Client: My target is a DUF2642 domain-containing protein from Anaerobacillus: MNPLKKLKENSTSVSLELKIPYRGLTSVYGTILDIDEEKHSLLFYTVDFHVVEHFNLKDIDHITAGNQILSFIFVKD

The starting design is an antibody Fv, numbered sequentially along each chain: VH: QVQLVQSGAEVKKPGSSVKVSCKASGYSFSDFFINWVRQAPGQGLEWMGRIFPKVDFTDYNGKFKGRVTITADKSTSTAYMELSSLRSEDTAVYYCARDIDLPGDSEYWGQGTLVTVSS VL: DIVMTQTPLSLPVTPGEPASISCRSSKSLLTPNGINRLYWYLQKPGQSPQLLIYQASNRFSGVPDRFSGSGSGTDFTLKISRVEAEDVGVYYCAQYLEPPYTFGGGTKVEIK

Here is the predicted structure of the unmutated complex.
């Protein structure tokens, strides 16, 4: 199972560690609502800003879930 | 104005199922979470789960795993909560609420639906 | 799951006197941005819960200034500076940091 799909399915709260700041933050806490594997993006509910936002996976350095770090694995054609 | 109107009270037998509706108006339905919270008579509040209708993201309290299904119909702006295998301890008022996890100027609750489970 | 512990369970008060309700969480409710995801509700007899305080200390629109929230991290307090008859009911704290969202057990405030 794709690790991102597991985080989404378990409703795990995570931090997105961003390569480029989002609204002044390089770490955004929230919940993955949807994964677009074709576009390599996340629909993400940000707890810090109370908004739903799209993040491209290329703009994310890694994801932290508690004491675990998740590197991205893309399904490539 | 935002409004959440729930379906009417129900009396059910143990082992059956109930499906409560929550009709939303006054906002873009698919863009906000709908939460379900219940309260047994004389008891506290208990979060059951939520749905984000745009993508049908659901999240459930593990206490109810396997018995609760939350759905949404975007064409009618209506959320549903179905609780199966009813027991007498499921007798409660069931609430839907928009945005319980957002700043308070955006929070809205339905009027509540009493579900009574008795033989 | 984050456990929310409220004290006291029952709080009889004399009209015009202050009241104080404590809420403790099993885990810090602070976001990385320093926002406490702690909420206070009042449920008056026969009514849906109504929001009083959001994010630990901010009064919801229309809530009288005799209500105040304080605290951070794991320890929170709701204060009513001068209790009025309309303030009777059950008060709940709630955490919205992470699902499953959880509530305190409630504090019944009543006039003695």
């Amino acid at each position: 199972m794709n690790p991102l799909k597991k985080l989404k399915e378990n409703s795990t709260s995570v931090s997105l560690e961003l390569k480029i700041p989002y609204r002044g933050l390089t770490s955004v806490y929230g919940t993955i609502l949807d994964i677009d594997e074709e576009k390599h993006s996340l629909l993400f509910y940000t707890v810090d800003f109370h908004v739903v936002e799209h993040f491209n996976l290329k703009d994310i350095d890694h994801i932290t879930a508690g004491n675990q770090i998740l590197s991205f694995i893309f399904v490539k054609d | 104005q935002v409004q959440l109107v729930q379906s009417g009270a129900e009396v059910k037998k143990p082992g059956s199922s109930v499906k409560v509706s929550c009709k939303a108006s006054g906002y873009s339905f698919s863009d906000f979470f709908i939460n379900w919270v219940r309260q047994a008579p004389g008891q506290g509040l208990e979060w059951m789960g939520r749905i984000f209708p745009k993508v049908d993201f659901t999240d459930y309290n593990g206490k109810f795993k396997g018995r609760v299904t939350i759905t949404a119909d975007k064409s009618t702006s209506t959320a549903y909560m179905e609780l199966s295998s009813l027991r007498s301890e499921d007798t409660a008022v069931y609430y839907c609420a928009r945005d319980i996890d957002l700043p308070g100027d955006s929070e809205y609750w339905g009027q509540g639906t009493l579900v009574t489970v008795s033989s | 799951d984050i456990v929310m512990t409220q004290t006291p369970l029952s709080l009889p008060v004399t009209p015009g006197e202050p009241a104080s309700i404590s809420c403790r969480s099993s885990k810090s409710l602070l976001t990385p941005n320093g926002i406490n995801r702690l909420y206070w509700y009042l449920q008056k007899p026969g009514q849906s819960p109504q929001l009083l305080i959001y994010q630990a200390s901010n009064r919801f629109s229309g809530v009288p200034d005799r209500f105040s929230g304080s605290g951070s991290g794991t320890d929170f307090t709701l204060k009513i500076s001068r209790v009025e008859a309309e303030d009777v009911g059950v008060y709940y704290c709630a955490q919205y940091l992470e699902p499953p969202y959880t509530f305190g057990g409630g504090t019944k405030v009543e006039i003695k």

How does it sit?

Consultant: Every structure and binding verdict here comes from computation, not experiment. Heavy-chain Phe33, Phe52, Val55 and Phe57 surround the target's Leu33, on a largely nonpolar strand surface. Heavy-chain CDR-H3 meets target Tyr45 and His50, while the light chain covers target Tyr29, Val47 and Asp48 and also hydrogen-bonds to His50.

Client: Is the interaction likely to be reinforced by heavy-chain Leu102Phe?

Consultant: No, likely left as is. This CDR-H3 leucine rests against target His50, which the phenylalanine only grazes. The larger ring seems to add nothing useful, and the starting design remains the running best.

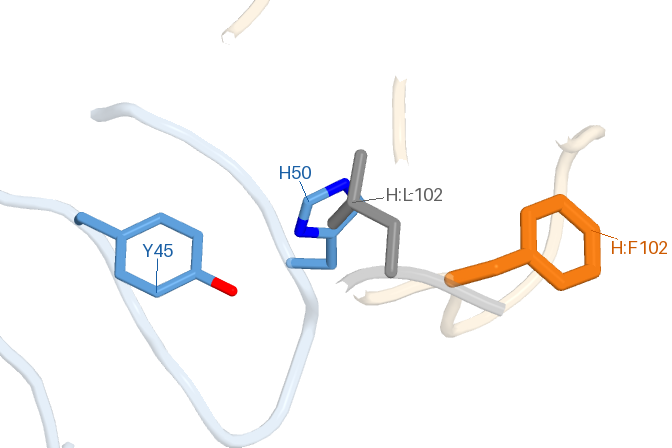
Heavy-chain Leu102Phe beside target Tyr45 and His50, with the old side chain gray, the new one orange and target residues blue. Here and below, any dashes link polar atoms that lie close in one sampled model; the text goes by what most predictions agree on, which may be fewer bonds.

Client: Does the heavy-chain Phe57Leu mutant bind less well than the running best?

Consultant: Yes, less well, as predicted. The CDR-H2 ring spans target Ser11, Thr31 and Leu33; leucine reaches only Leu33. The pose also shifts, and heavy-chain Asp101 loses its hydrogen bond to target Tyr45, so the cost may lie in that wider rearrangement.

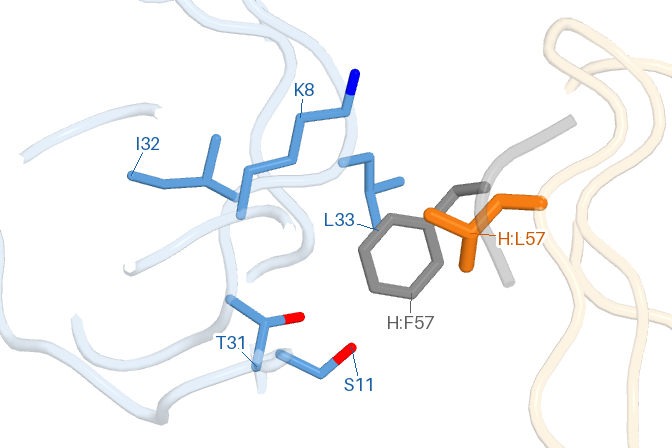
Heavy-chain Phe57Leu with target Lys8, Ser11, Thr31, Ile32 and Leu33.

Client: Do heavy-chain Arg50Pro and light-chain Leu97Ile together make a weaker binder?

Consultant: Yes, weaker in the model. Heavy-chain Arg50 in CDR-H2 brushes target Thr31, while proline makes no lasting contact. In CDR-L3, isoleucine mostly gives up the leucine's packing on target Tyr29. Proline could also strain the backbone, but the two effects cannot be separated.

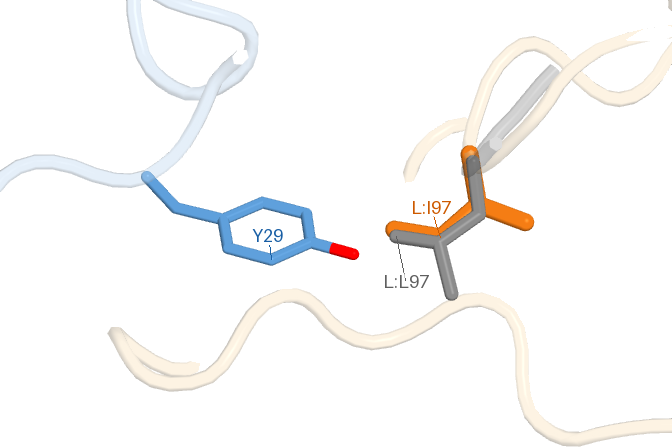
Light-chain Leu97Ile with target Tyr29.

Client: Tighter or looser binding after heavy-chain Val55Phe?

Consultant: Predicted looser. This CDR-H2 valine nestles against target Leu33, Asp34 and Leu43. The mutant has no reliable pose, so crowding by the ring is only a guess.

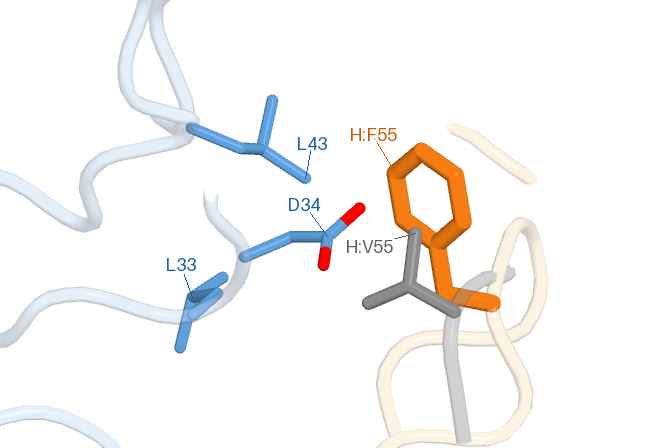
Heavy-chain Val55Phe with target Leu33, Asp34 and Leu43.

Client: Is light-chain Arg37Gln likely to reinforce the interaction?

Consultant: Yes, likely reinforced, and greatly. In CDR-L1, glutamine keeps the arginine's packing on target Val47 but drops its hydrogen bond to target His50. Light-chain Tyr39 now bonds to that histidine, and heavy-chain Asp99 replaces Asp101 as the partner of target Tyr45. A shorter, neutral side chain probably lets these polar groups settle better. This mutant becomes the running best.

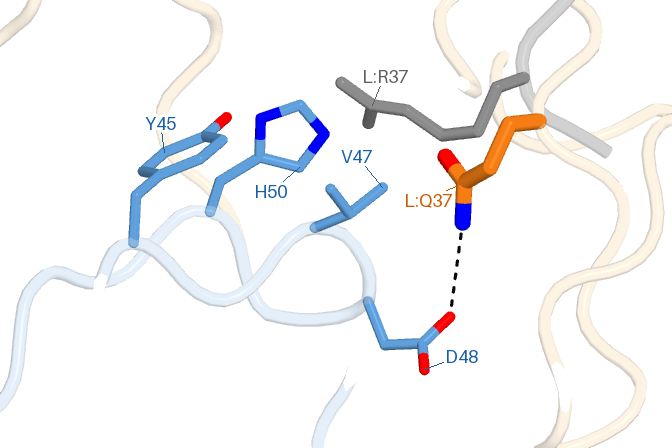
Light-chain Arg37Gln with target Tyr45, Val47, Asp48 and His50.

Client: Does the heavy-chain Asp99Ser mutant bind less well than that?

Consultant: No, it is expected to bind about as well. Serine loses the CDR-H3 aspartate's hydrogen bond to target Tyr45, while light-chain Gln37 gains one to target His50, perhaps compensating. The aspartate stays.

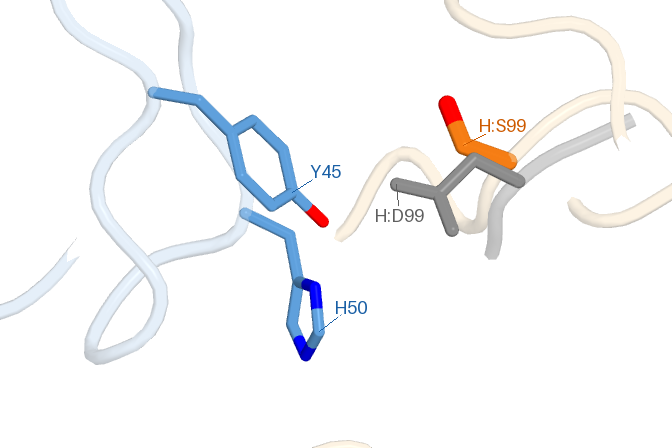
Heavy-chain Asp99Ser with target Tyr45 and His50.

Client: Does light-chain Ile35Gln weaken the binder?

Consultant: No, predicted binding is essentially unchanged. Both side chains lie against target Asp48 from CDR-L1, and glutamine adds a hydrogen bond to its backbone. That bond may merely replace one to water. Isoleucine is retained.

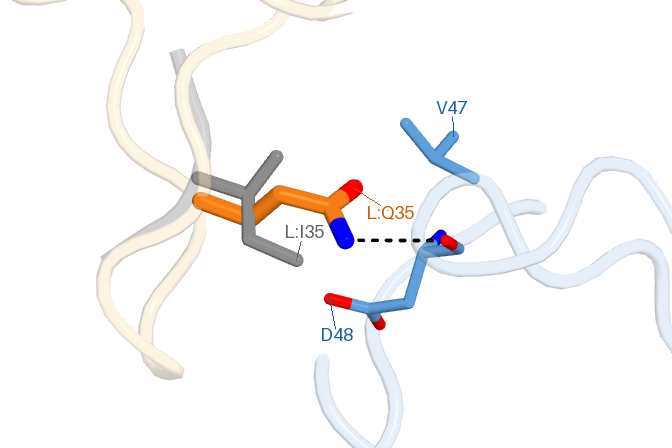
Light-chain Ile35Gln with target Val47 and Asp48.

Client: Tighter or looser after light-chain Leu97Trp?

Consultant: Much looser, by prediction. In the running best, leucine only skims target Tyr29 and Val47, whereas tryptophan presses on both. However, heavy-chain Val55, Phe57 and Asp99 lose contact with target Leu33, Thr31 and Tyr45, respectively. The bulky ring may gain local packing by displacing the heavy chain.

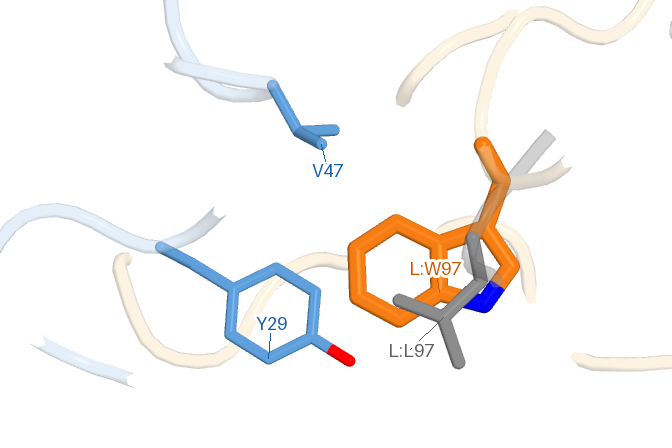
Light-chain Leu97Trp with target Tyr29 and Val47.

Client: Is the interaction likely to be reinforced by heavy-chain Phe57Val?

Consultant: No, likely about the same. Valine keeps target Leu33 and loses Thr31, and heavy-chain Val55 slips off Leu33. Meanwhile, heavy-chain Asp101 gains a salt bridge to target Arg23, possibly offsetting this. The ring stays, though it appears dispensable in this background.

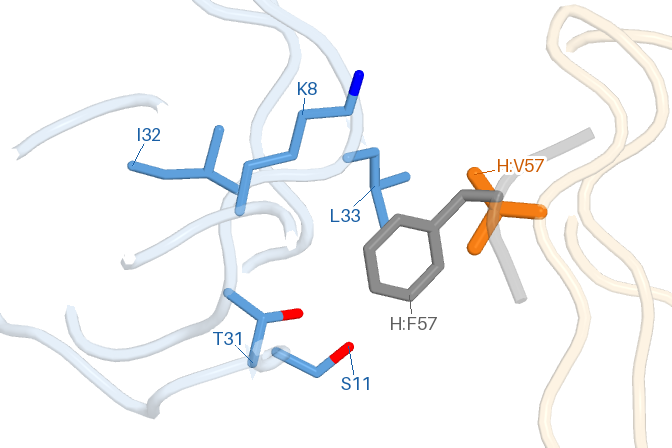
Heavy-chain Phe57Val with target Lys8, Ser11, Thr31, Ile32 and Leu33.

Client: Does a mutant with light-chain Thr31Leu and Tyr39Ser bind less well than the running best?

Consultant: Yes, far less well in the model. In CDR-L1, leucine keeps the threonine's packing on target Tyr29 but cannot hydrogen-bond to target Asp48. Serine loses the tyrosine's packing and hydrogen bond with target His50. Two polar anchors vanish together, and either loss could be responsible.

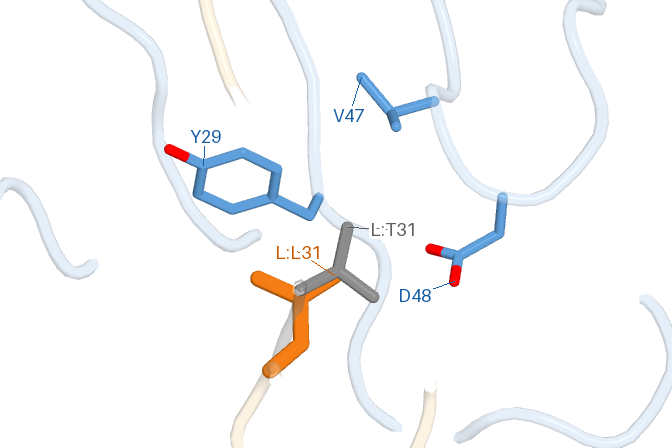
Light-chain Thr31Leu with target Tyr29, Val47 and Asp48.

Client: Do heavy-chain Phe52Lys and light-chain Pro32Ile make a weaker binder?

Consultant: Yes, predicted weaker. The CDR-H2 phenylalanine covers target Leu33, Leu43 and Val52; lysine retains only Val52. The CDR-L1 substitution trades packing on target Tyr29 for Ser27. A charge plausibly suits that nonpolar patch poorly, though losing the rigid proline may also matter.

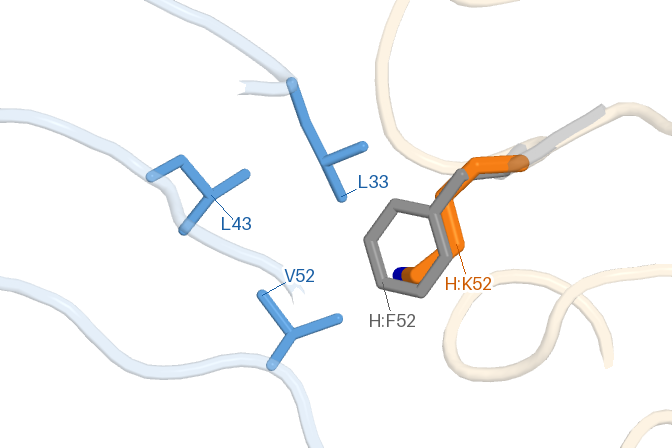
Heavy-chain Phe52Lys with target Leu33, Leu43 and Val52.

Client: Tighter or looser with light-chain Thr31Ser and Tyr96Arg?

Consultant: Tighter, the model predicts. Serine keeps the hydrogen bond to target Asp48 while shedding threonine's packing there and on target Tyr29. In CDR-L3, tyrosine leans on target His50, but arginine hardly reaches it or Val47. These thinner contacts do not explain the gain, and neither substitution can be credited alone. Both enter the running best.

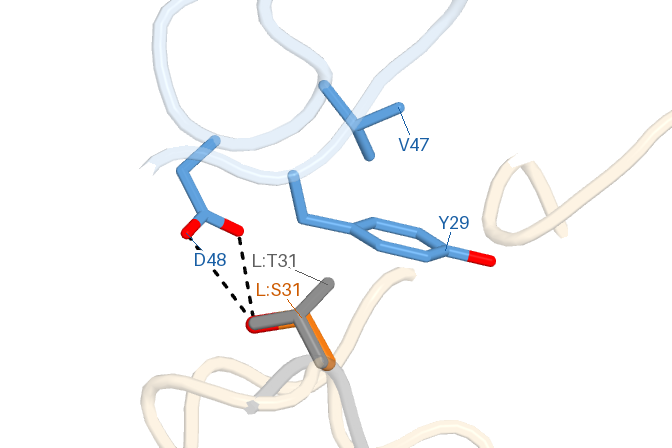
Light-chain Thr31Ser with target Tyr29, Val47 and Asp48.

Client: On this background, is heavy-chain Val55Phe likely to reinforce the interaction?

Consultant: No, likely undermined, and badly. The ring touches target Asp34 and Leu43 but loses Leu33, and heavy-chain Phe52 comes away from target Leu43. That suggests a space too small for phenylalanine.

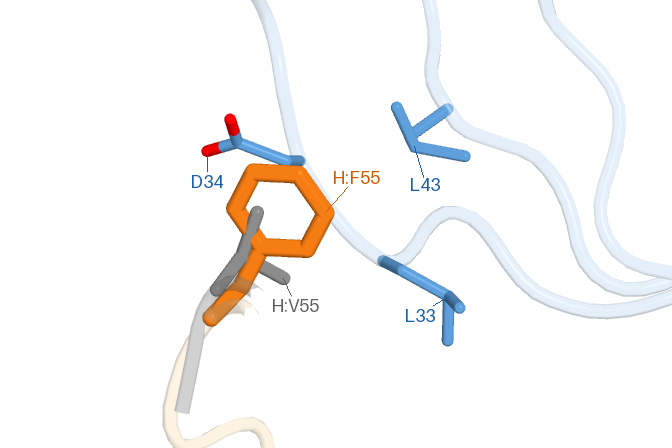
Heavy-chain Val55Phe with target Leu33, Asp34 and Leu43.

Client: Does the heavy-chain Val55Met and Ile100His mutant bind less well than the running best?

Consultant: Yes, it is computed to bind far less well. Methionine also misses target Leu33 while keeping Asp34 and Leu43. In CDR-H3, histidine replaces isoleucine's packing on target His50 with glancing contact. The result fits a size limit at heavy-chain position 55, but either substitution could contribute.

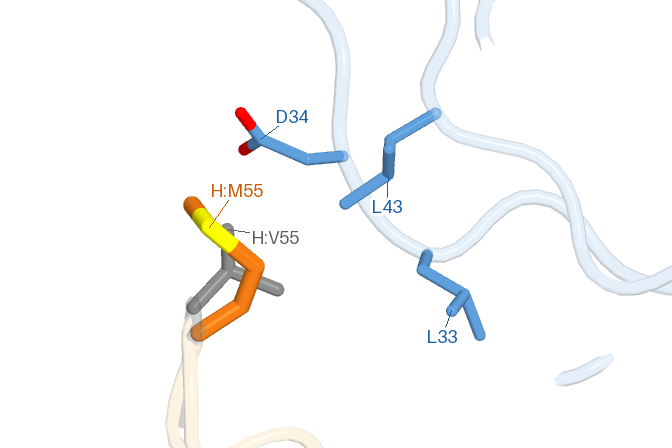
Heavy-chain Val55Met with target Leu33, Asp34 and Leu43.

Client: Does light-chain Arg96Asp make this a weaker binder?

Consultant: No, a stronger one, by prediction. Where arginine only grazes target Val47 and His50, aspartate hydrogen-bonds to His50, and heavy-chain Asp99 now packs against that histidine too. A short carboxylate is probably a better partner for the imidazole's NH than a long, positive side chain. This is the new running best.

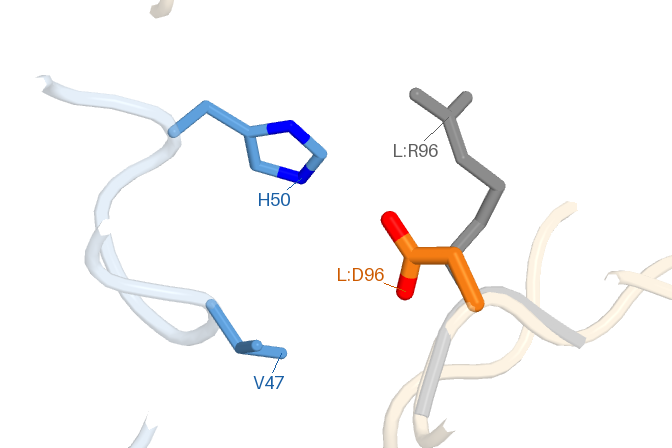
Light-chain Arg96Asp with target Val47 and His50.

Client: Tighter or looser after heavy-chain Asp99Asn and light-chain Tyr39Phe?

Consultant: Looser is the expectation. The aspartate now packs on and hydrogen-bonds to target Tyr45 and His50; asparagine keeps only the bond to Tyr45. Phenylalanine touches His50 but lacks tyrosine's bonding hydroxyl. The histidine thus loses two polar partners, a plausible cause, though their shares are unknown.

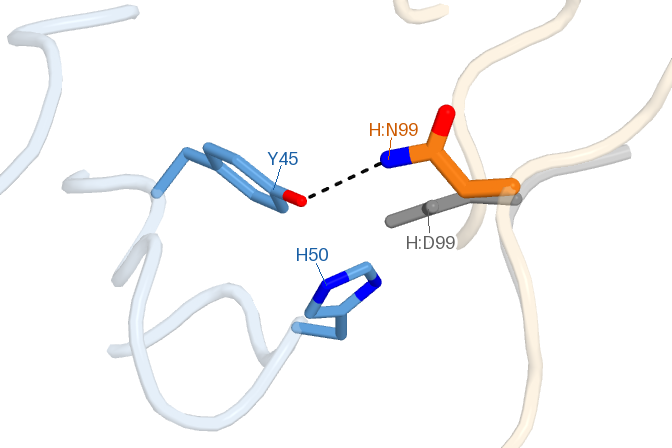
Heavy-chain Asp99Asn with target Tyr45 and His50.

Client: Is light-chain Tyr39Ile alone likely to reinforce the interaction?

Consultant: No, likely undermined. Isoleucine makes no lasting target contact, so the hydrogen bond to target His50 disappears, as does one from the backbone of light-chain Leu97 to target Tyr29. Tyrosine's reach and hydroxyl both appear useful, consistent with the serine and phenylalanine mutants.

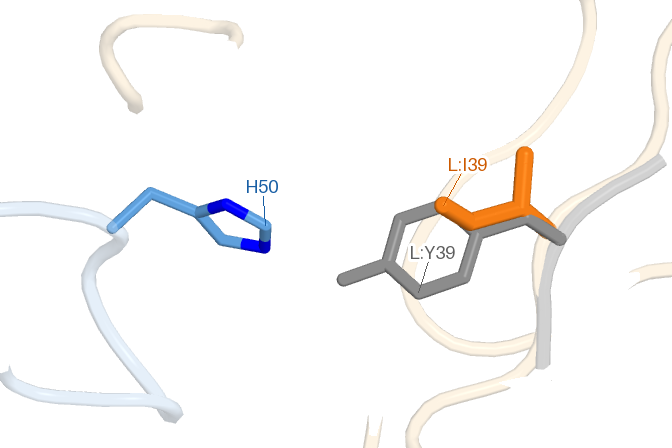
Light-chain Tyr39Ile with target His50.

Client: Which design is best overall?

Consultant: The one carrying light-chain Thr31Ser, Arg37Gln and Tyr96Asp, the last reached by way of arginine. It is predicted to bind far better than the start, with a confidently modelled interface: VH: QVQLVQSGAEVKKPGSSVKVSCKASGYSFSDFFINWVRQAPGQGLEWMGRIFPKVDFTDYNGKFKGRVTITADKSTSTAYMELSSLRSEDTAVYYCARDIDLPGDSEYWGQGTLVTVSS VL: DIVMTQTPLSLPVTPGEPASISCRSSKSLLSPNGINQLYWYLQKPGQSPQLLIYQASNRFSGVPDRFSGSGSGTDFTLKISRVEAEDVGVYYCAQDLEPPYTFGGGTKVEIK

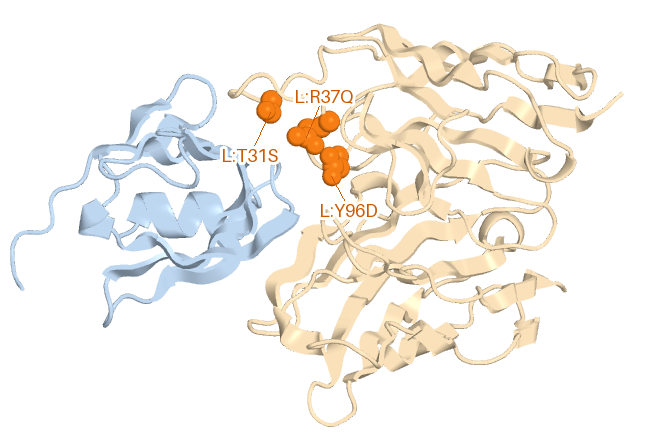
The whole final complex, with the target pale blue, the binder pale orange and side chains that differ from the start as orange spheres.

Client: What does this target want from a binder?

Consultant: The predictions favor nonpolar cover for target Leu33, Leu43 and Val52, supplied by heavy-chain Phe33, Phe52 and a compact Val55. Around target His50, they favor hydrogen-bond partners: light-chain Tyr39 and Asp96, joined by heavy-chain Asp99, which also reaches target Tyr45 but could be serine in an earlier background. Target Asp48 is met by small or neutral polar groups, light-chain Ser31, Asn33 and Gln37, and target Tyr29 by light-chain Pro32 and Leu97.

They argue against arginine at light-chain 37, bulk at heavy-chain 55 or light-chain 97, and replacing light-chain Tyr39. Less certainly, since the evidence comes from paired substitutions, they discourage a charge at heavy-chain 52 and losing the hydroxyl at light-chain 31. An extra contact seems worth having only if the rest of the interface stays seated.